The target is a pyridoxamine 5'-phosphate oxidase family protein from Bacteroidota, possibly one domain of a larger chain.

Target sequence: MIGNLTETAMDEVLKGNVLGRIGCHEGNKTYIVPINYAYDGKSIIAHSAEGLKIDMMRKNPLVCFEIDQMKSFTDWRSVILWGRFEEIMDEDDQRSAMKFFVDRMMHLRLSETAIPQTKEGTDSLRHTSGRIKSVVFRIVITEKTGRFEKE

Starting design, a 77-residue minibinder: QWELIIHDGDDVTVYPADVEALDDGEFYRVTFINEDGNEVEIDVYRTEDVPSDYLPLPLISPSGDQAFFLVTLKKIQ

The predicted pose of the binder on its target:
């Protein structure tokens, strides 16, 4: 059976996952990329390095976001949402957003796996200068829809 | 008076560090001198979902992926 998710079921999908896809658009280019996120009930919270998606979203903040849970080809849930990119510039707000993001990521990721062990990340600490920072942002949700299939 | 201890698998890296607690200990701002002699500043977060002595450090890897490292802050008397 294929159908529409309830509001509660859409919230469950969004809260129960850590990876989604941002769709952004500028001029003649549409760009879709994966990103780790946390959902607070109203917004998608994330952070990123500078780059193409951030450049595009700063120029056109109207975005979509998609997430799914696929258990099998006939047992899946998907949410598509639309919203507005907001870069978080205030330092206190950045810390609060990042705290929320870290809490959700640790809660969901560490329940299953060991701590990541890569030299790639620690090399950036050995060979950089100044404050380690990223672009902290939210997607303020204006609309969401959800679909499912279940046996 | 502080040490930043970075746990990277079996490897442990230790830096002398300055530490500032923010927001009643929800965050720590840590400043240290790295191996190139540069001053680096990071924010680490308190969360109850990790072992009590460890603090997550979120980083975006050079390839653009989300990574977390657990660090320890140790006060030296």
């Amino acid at each position: 059976m294929i159908g529409n998710l309830t509001e509660t079921a859409m919230d469950e999908v969004l809260k129960g996952n850590v990876l989604g896809r941002i769709g952004c658009h500028e001029g003649n280019k549409t760009y879709i990329v994966p990103i780790n996120y946390a959902y607070d009930g109203k917004s998608i919270i994330a952070h990123s390095a500078e780059g193409l998606k951030i450049d595009m979203m700063r120029k056109n903040p109207l975005v979509c976001f998609e997430i799914d849970q696929m258990k099998s080809f006939t047992d899946w849930r998907s949410v598509i949402l639309w919203g507005r990119f907001e870069e978080i510039m205030d330092e206190d707000d950045q810390r609060s957003a990042m705290k929320f993001f870290v809490d959700r990521m640790m809660h969901l990721r560490l329940s299953e796996t060991a701590i990541p062990q890569t030299k790639e990340g620690t090399d950036s600490l050995r060979h950089t200068s100044g404050r380690i920072k990223s672009v902290v942002f939210r997607i303020v949700i204006t609309e969401k829809t959800g679909r499912f299939e279940k046996e | 008076q502080w040490e930043l201890i970075i746990h990277d698998g079996d490897d442990v890296t230790v830096y002398p560090a300055d530490v500032e607690a923010l927001d009643d200990g929800e965050f720590y701002r840590v400043t240290f001198i790295n191996e190139d002699g540069n001053e680096v500043e990071i924010d680490v977060y308190r969360t109850e979902d990790v072992p009590s002595d460890y603090l997550p450090l979120p980083l975006i890897s050079p390839s653009g992926d989300q990574a977390f490292f657990l660090v320890t802050l140790k006060k030296i008397q």

The site on the target includes a helical face from Glu91 to His107, a stretch of loop and short helix from Glu120 to Ile132, and strand residues Asn36, His47 and Ser48. All structures and effects on binding here are computed, not measured. Each mutant is built on the current lead, initially the starting design, and compared with it.

V40T/D43E produces far weaker predicted binding. In the lead, binder Val40 rests against target Thr128 and Ile132, and binder Asp43 forms a salt bridge with target Arg131. Threonine makes the first contact more polar and glutamate lengthens the second side chain. Either could hurt, but the mutant cannot be placed reliably enough to tell.

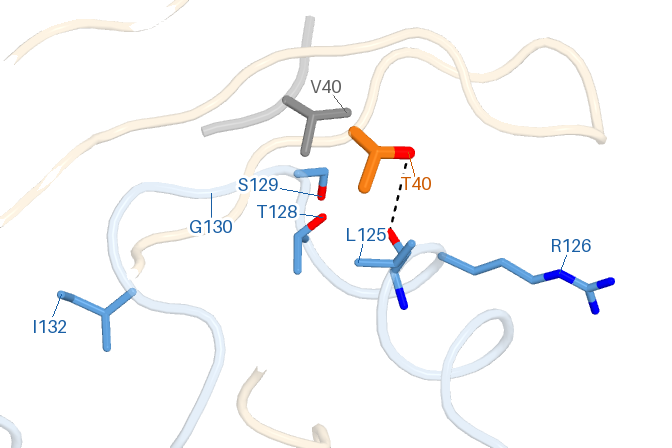
V40T near target Thr128 and Ile132, with the old side chain gray, the new one orange and target residues blue. Here and below, any dashes link polar atoms that lie close in one sampled model; the discussion ignores those that don't recur across predictions.

Introduce I6A/E41R and predicted binding declines steeply, leaving no dependable model of the complex. Binder Ile6 only grazes target Thr122 and Leu125, while binder Glu41 pairs with target Arg131. Arginine might repel that partner, or shrinking Ile6 might unsettle the binder's own fold.

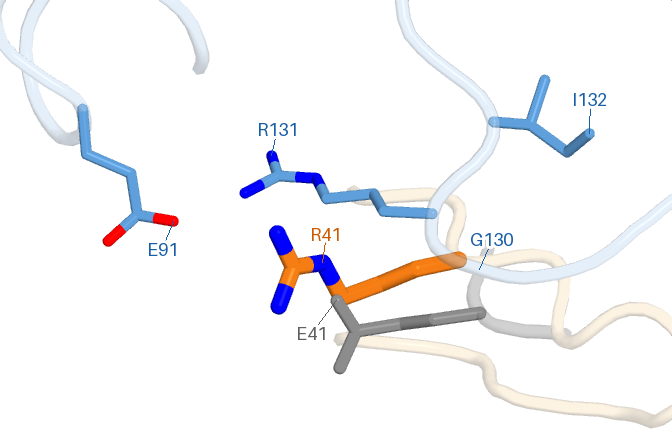
E41R laid onto the earlier design's pose, with target Glu91, Gly130, Arg131 and Ile132.

The E35D/Q66E mutant is predicted to engage the target about as strongly as the current lead, which stays. Binder Asp35 keeps the salt bridge to target Arg126. Binder Glu66, shaped much like glutamine, still lies against target Asn36, His47 and Phe101, and now hydrogen-bonds to Asn36 as well as His47.

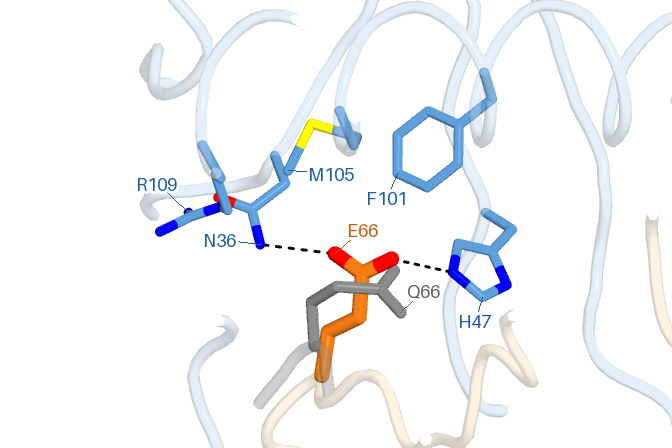
Q66E with target Asn36, His47 and Phe101.

Predicted affinity following D49A/F69W drops sharply, and the binder's placement becomes uncertain. Alanine cannot make binder Asp49's hydrogen bond to target His107 and offers less surface to Met106. Tryptophan may be too large where binder Phe69 meets target Gly121 and Thr122. Either could be responsible.

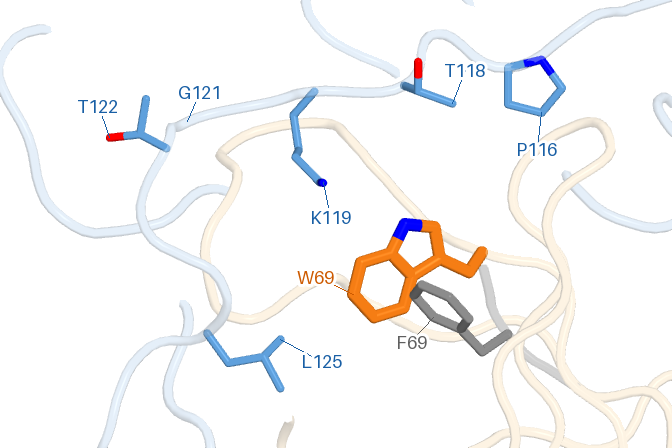
F69W with target Gly121, Thr122 and Leu125.

Once E26D/N34D is in place, the binder is expected to hold the target more loosely. Binder Asp26 still touches target Lys99 but loses the salt bridge. Binder Asn34 hydrogen-bonds to the target backbone at Leu125, Arg126 and Thr128, whereas Asp34 hardly reaches this segment. Unlike the amide, a carboxylate cannot donate hydrogen bonds, which may explain the lost grip.

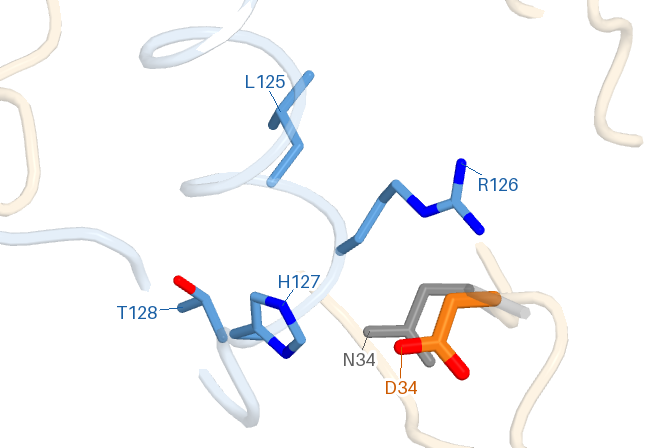
N34D with target Leu125, Arg126, His127 and Thr128.

Carrying F68Y/L70T, the binder forms a far weaker predicted interaction, with no trustworthy pose. Binder Phe68 sits among target Phe101, Val102, Met105 and Met106, a nonpolar patch where a hydroxyl could be costly to bury. Binder Leu70 only brushes target Ile115, though threonine there might disturb the binder itself.

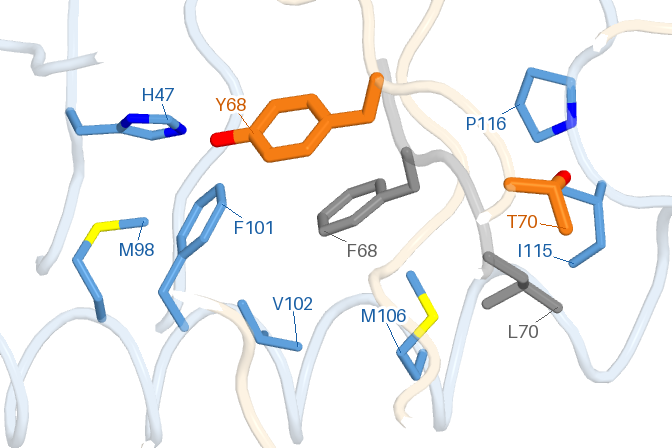
F68Y/L70T laid onto the earlier design's pose, with target Phe101, Val102, Met106 and Ile115.

What L59Y/Q66E yields is tighter predicted binding, and it becomes the current lead. Binder Leu59 touches target Leu125; Tyr59 instead reaches Ile132 and hydrogen-bonds to Ser124. Binder Glu66 retains only its contact with target Asn36. Since Q66E changed little alongside E35D, the tyrosine is the likelier contributor, though it is not tested alone.

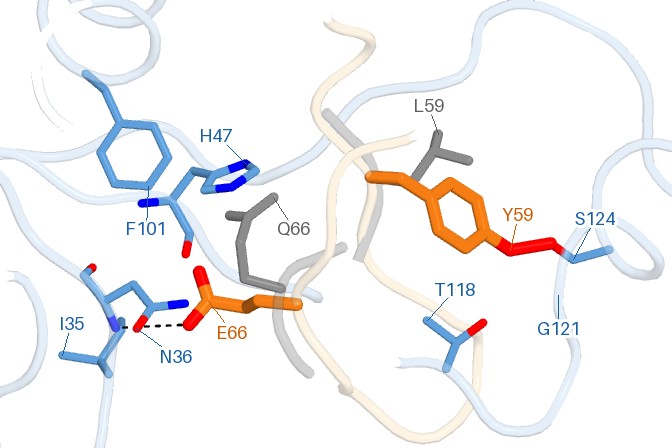
L59Y/Q66E with target Asn36, His47, Phe101 and Ser124.

Add T13D/P56V and predicted binding improves, so both substitutions are carried forward. Binder Thr13 hydrogen-bonds to target Arg126; Asp13 turns this into a salt bridge and also bonds to Thr122. Binder Val56 covers target Val102 and Met106 as proline did, and may suit its strand better. The gain belongs to the pair.

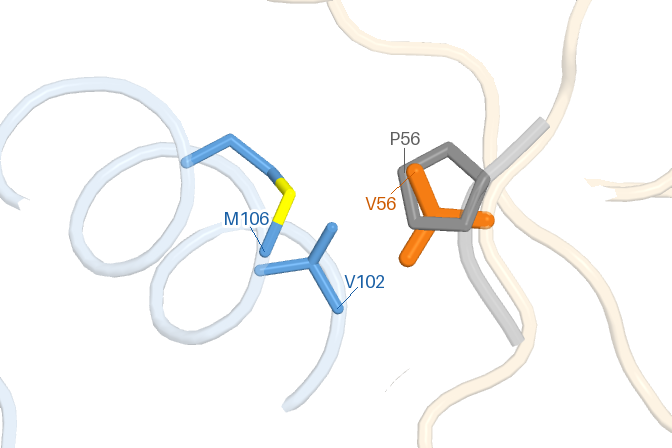
P56V with target Val102 and Met106.

In the prediction, the E26Y/A67I mutant engages the target about as well as the current lead, and is not kept. Binder Tyr26 leans on target Lys99 in place of the salt bridge. Binder Ile67 reaches target Gly121, where alanine only skimmed Thr118, but binder Asp8 and Asp13 lose their hydrogen bonds to target Thr122.

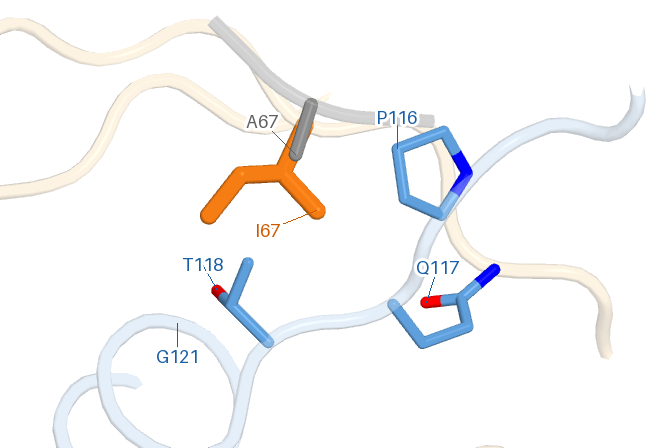
A67I with target Pro116, Thr118 and Gly121.

Computed affinity decreases with V40L/F69K. Binder Leu40 loses valine's close fit to target Thr128 and Ile132. Binder Lys69 touches target Leu125 instead of Gly121 and Thr122, and binder Asp8 and Asp13 again let go of Thr122. Both the altered shape at 40 and the lost ring at 69 could contribute.

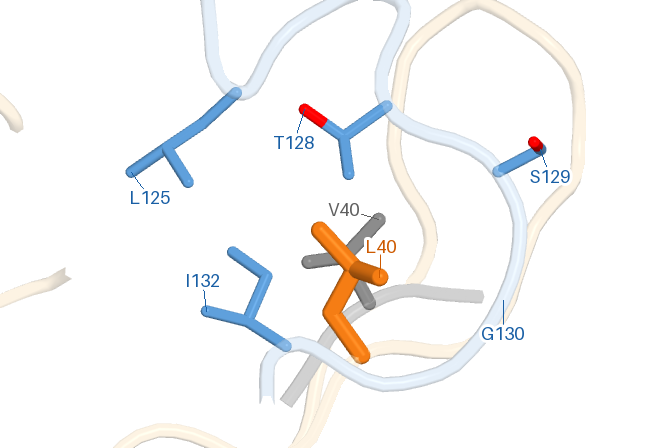
V40L with target Leu125, Thr128, Gly130 and Ile132.

With D13Y/S63K, the binder is modelled to bind much as before, and the lead is unchanged. Binder Tyr13 lies against target Arg126, giving up the salt bridge and the bond to Thr122. Binder Lys63 loses serine's hydrogen bond to target Glu120 and forms no salt bridge with it. These polar contacts appear replaceable.

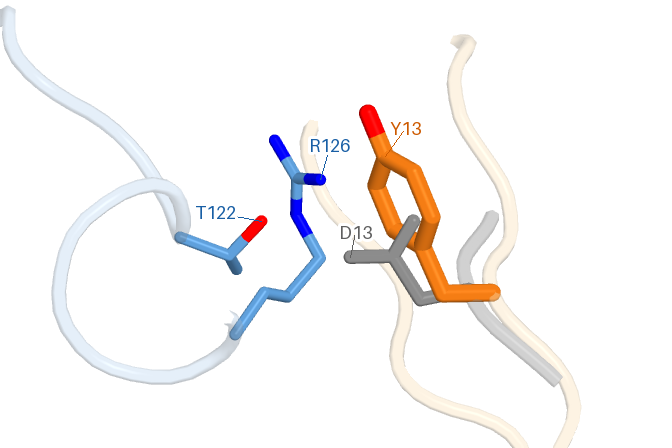
D13Y with target Thr122 and Arg126.

Carrying E35K/E41A, the binder forms a predicted interaction that roughly matches the current lead's. Binder Lys35 and Ala41 still touch target Arg126 and Arg131, respectively, but without salt bridges. Ala41 keeps the backbone hydrogen bonds to target Gly130 and Ile132, suggesting that this pairing matters more than the charge. Neither substitution is kept.

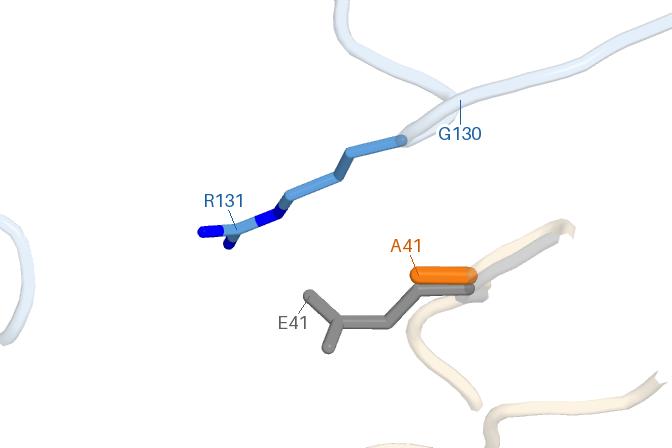
E41A with target Gly130 and Arg131.

E41K/R46Q leaves predicted binding essentially unaltered, and the lead stands. Binder Lys41 loses the salt bridge to target Arg131 but preserves the backbone pairing. Binder Gln46 bonds to target Lys99 through its backbone, as arginine did. Positive charge at 41 thus seems tolerable, so charge reversal alone is a poor explanation for I6A/E41R.

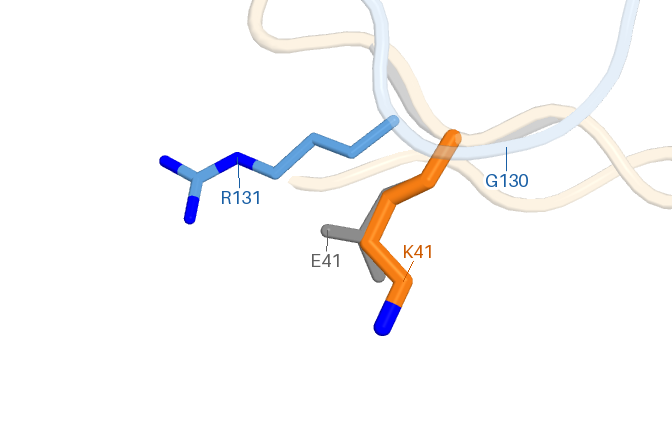
E41K with target Gly130 and Arg131.

Introduce F27V/D49Y and the result is better predicted binding, giving a new current lead. Binder Tyr49 gives up aspartate's hydrogen bond to target His107 but spreads across Asp103, Met106 and His107. Binder Val27 stays on target Arg95 while losing phenylalanine's contact with Lys99. Broader coverage of the helix by the tyrosine is a plausible cause, though the substitutions are not separated.

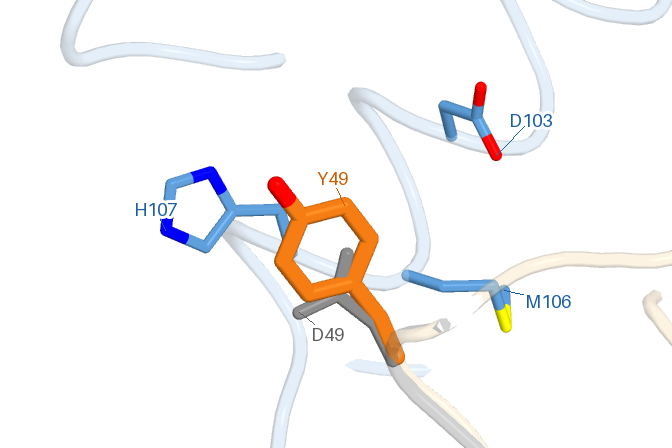
D49Y with target Asp103, Met106 and His107.

The E35D/A67F mutant is expected to engage the target about as strongly as the current lead, and is set aside. Binder Asp35 gains a salt bridge and a backbone bond to target Arg126. Binder Phe67 covers target Thr118, Glu120 and Gly121, far more than alanine does. Binder Asp8 and Asp13 lose some contact with target Thr122, perhaps offsetting the additions.

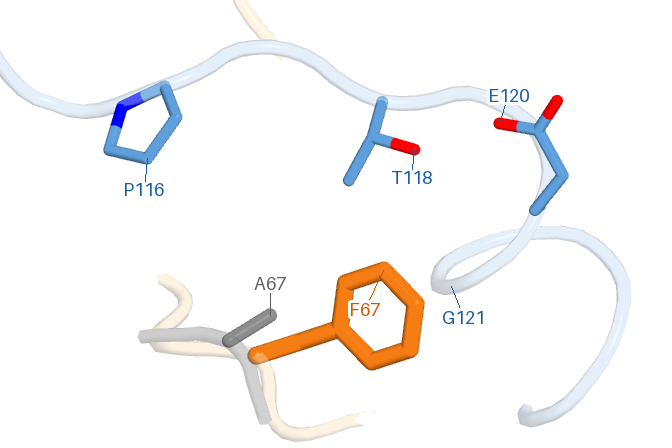
A67F with target Pro116, Thr118, Glu120 and Gly121.

Predicted affinity is maintained following E26N/D65F, with no change of lead. Binder Asn26 touches target Lys99 without a salt bridge. Binder Phe65 rests on target Thr118 as aspartate did, and removes a negative charge close to Glu120. The two electrostatic changes may cancel, or both may be minor.

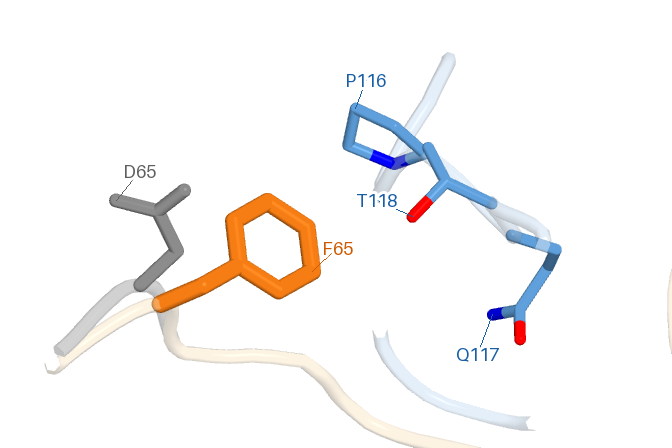
D65F with target Pro116, Gln117 and Thr118.

Once V40L/P58Y is introduced, the binder is predicted to bind more loosely. This time binder Leu40 keeps the contacts with target Thr128 and Ile132. Binder Pro58 sits on target Met98 and Val102; Tyr58 leaves Met98 and extends to His47, Phe101 and Met105. The contacts do not readily explain the decline, although both mutants containing V40L fare worse.

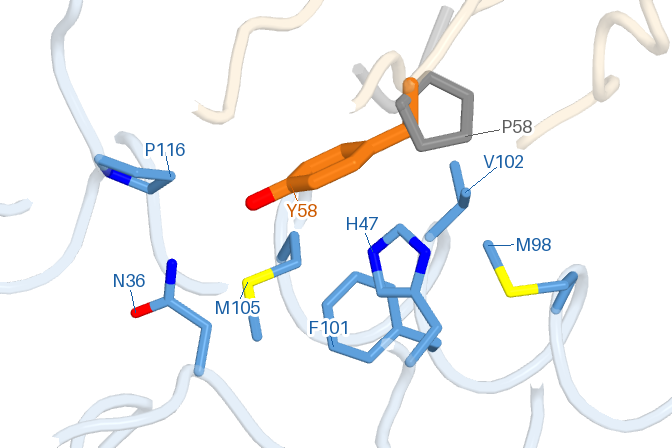
P58Y with target His47, Met98, Phe101, Val102 and Met105.

Carrying T47S/S61N, the binder about matches the current lead in predicted strength and does not replace it. Binder Ser47 keeps the hydrogen bond to target Asp103 but, lacking threonine's methyl, loses contact with Val102 and Met106. Binder Asn61 still bonds to target Glu120 while leaving Thr118. Retaining the hydrogen bonds may be sufficient here.

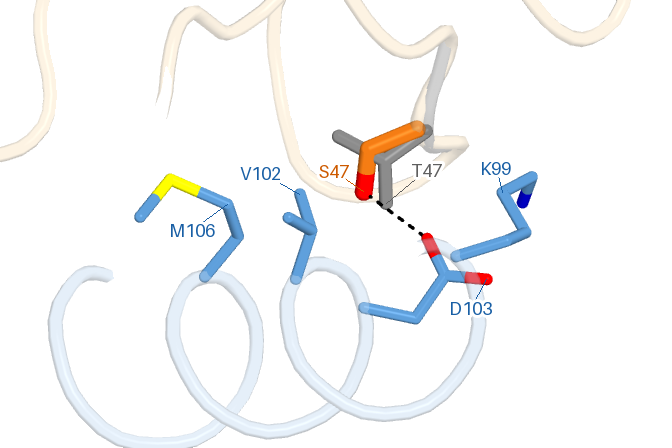
T47S with target Val102, Asp103 and Met106.

E41Q/Y59L produces no real shift in predicted binding, so the lead stays. Binder Gln41 keeps the backbone pairing without the salt bridge to target Arg131. Binder Leu59 touches target Thr122 and Leu125, losing tyrosine's hydrogen bond to Ser124 and its contact with Ile132. Tyrosine therefore looks dispensable in this background, which tempers its credit for the earlier gain.

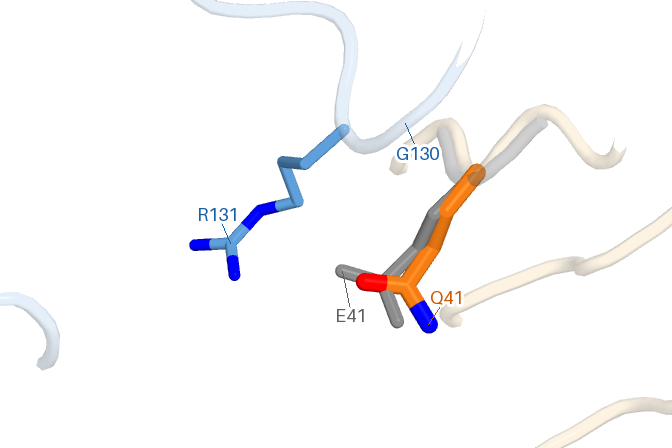
E41Q with target Gly130 and Arg131.

The best design overall carries T13D/F27V/D49Y/P56V/L59Y/Q66E. Its predicted binding is far better than the starting design's, and its interface is modelled with confidence.

Final sequence: QWELIIHDGDDVDVYPADVEALDDGEVYRVTFINEDGNEVEIDVYRTEYVPSDYLVLPYISPSGDEAFFLVTLKKIQ

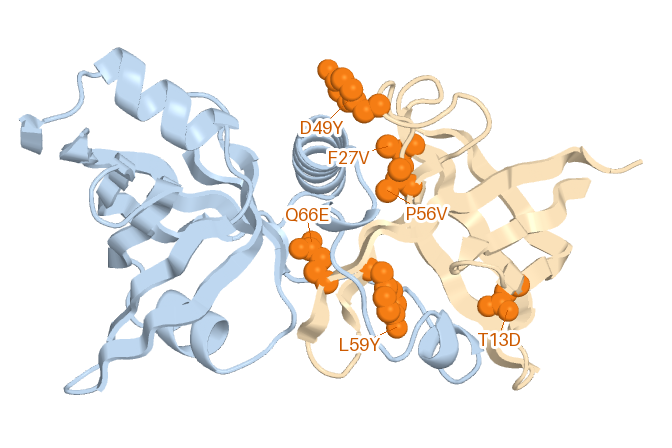
The whole final complex, with the target pale blue, the binder pale orange and side chains that differ from the start as orange spheres.

The predictions favor a binder that covers the target's helical face with nonpolar side chains while hydrogen-bonding to the backbone from Leu125 to Ile132. Because substitutions come in pairs, preferences at single positions are inferences. On the helix, the favored binder has Phe68 against target Phe101, Met105 and Met106, compact Val56 and Pro58 on Val102, and a broad Tyr49 over Met106 and His107. Along the target's backbone, it uses the amide of Asn34, the small branched Val40 and main-chain bonds from positions 39 and 41. It also keeps Phe69 against target Gly121 and Thr122, and Asp43 beside Arg131.

Binder Asp13 and Tyr59 arrive with predicted gains, but tyrosine at 13 and leucine at 59 serve about as well later. Salt bridges from binder positions 26, 35 and 41 appear optional, and extra bulk at 65 or 67 brings no evident benefit. The predictions argue most for avoiding replacements of Val40 or Phe69, an acid at 34, a hydroxyl on the ring at 68 and a large ring at 58. I6A, E41R, D43E, D49A and L70T also warrant caution, since each appears only in a mutant with far weaker predicted binding.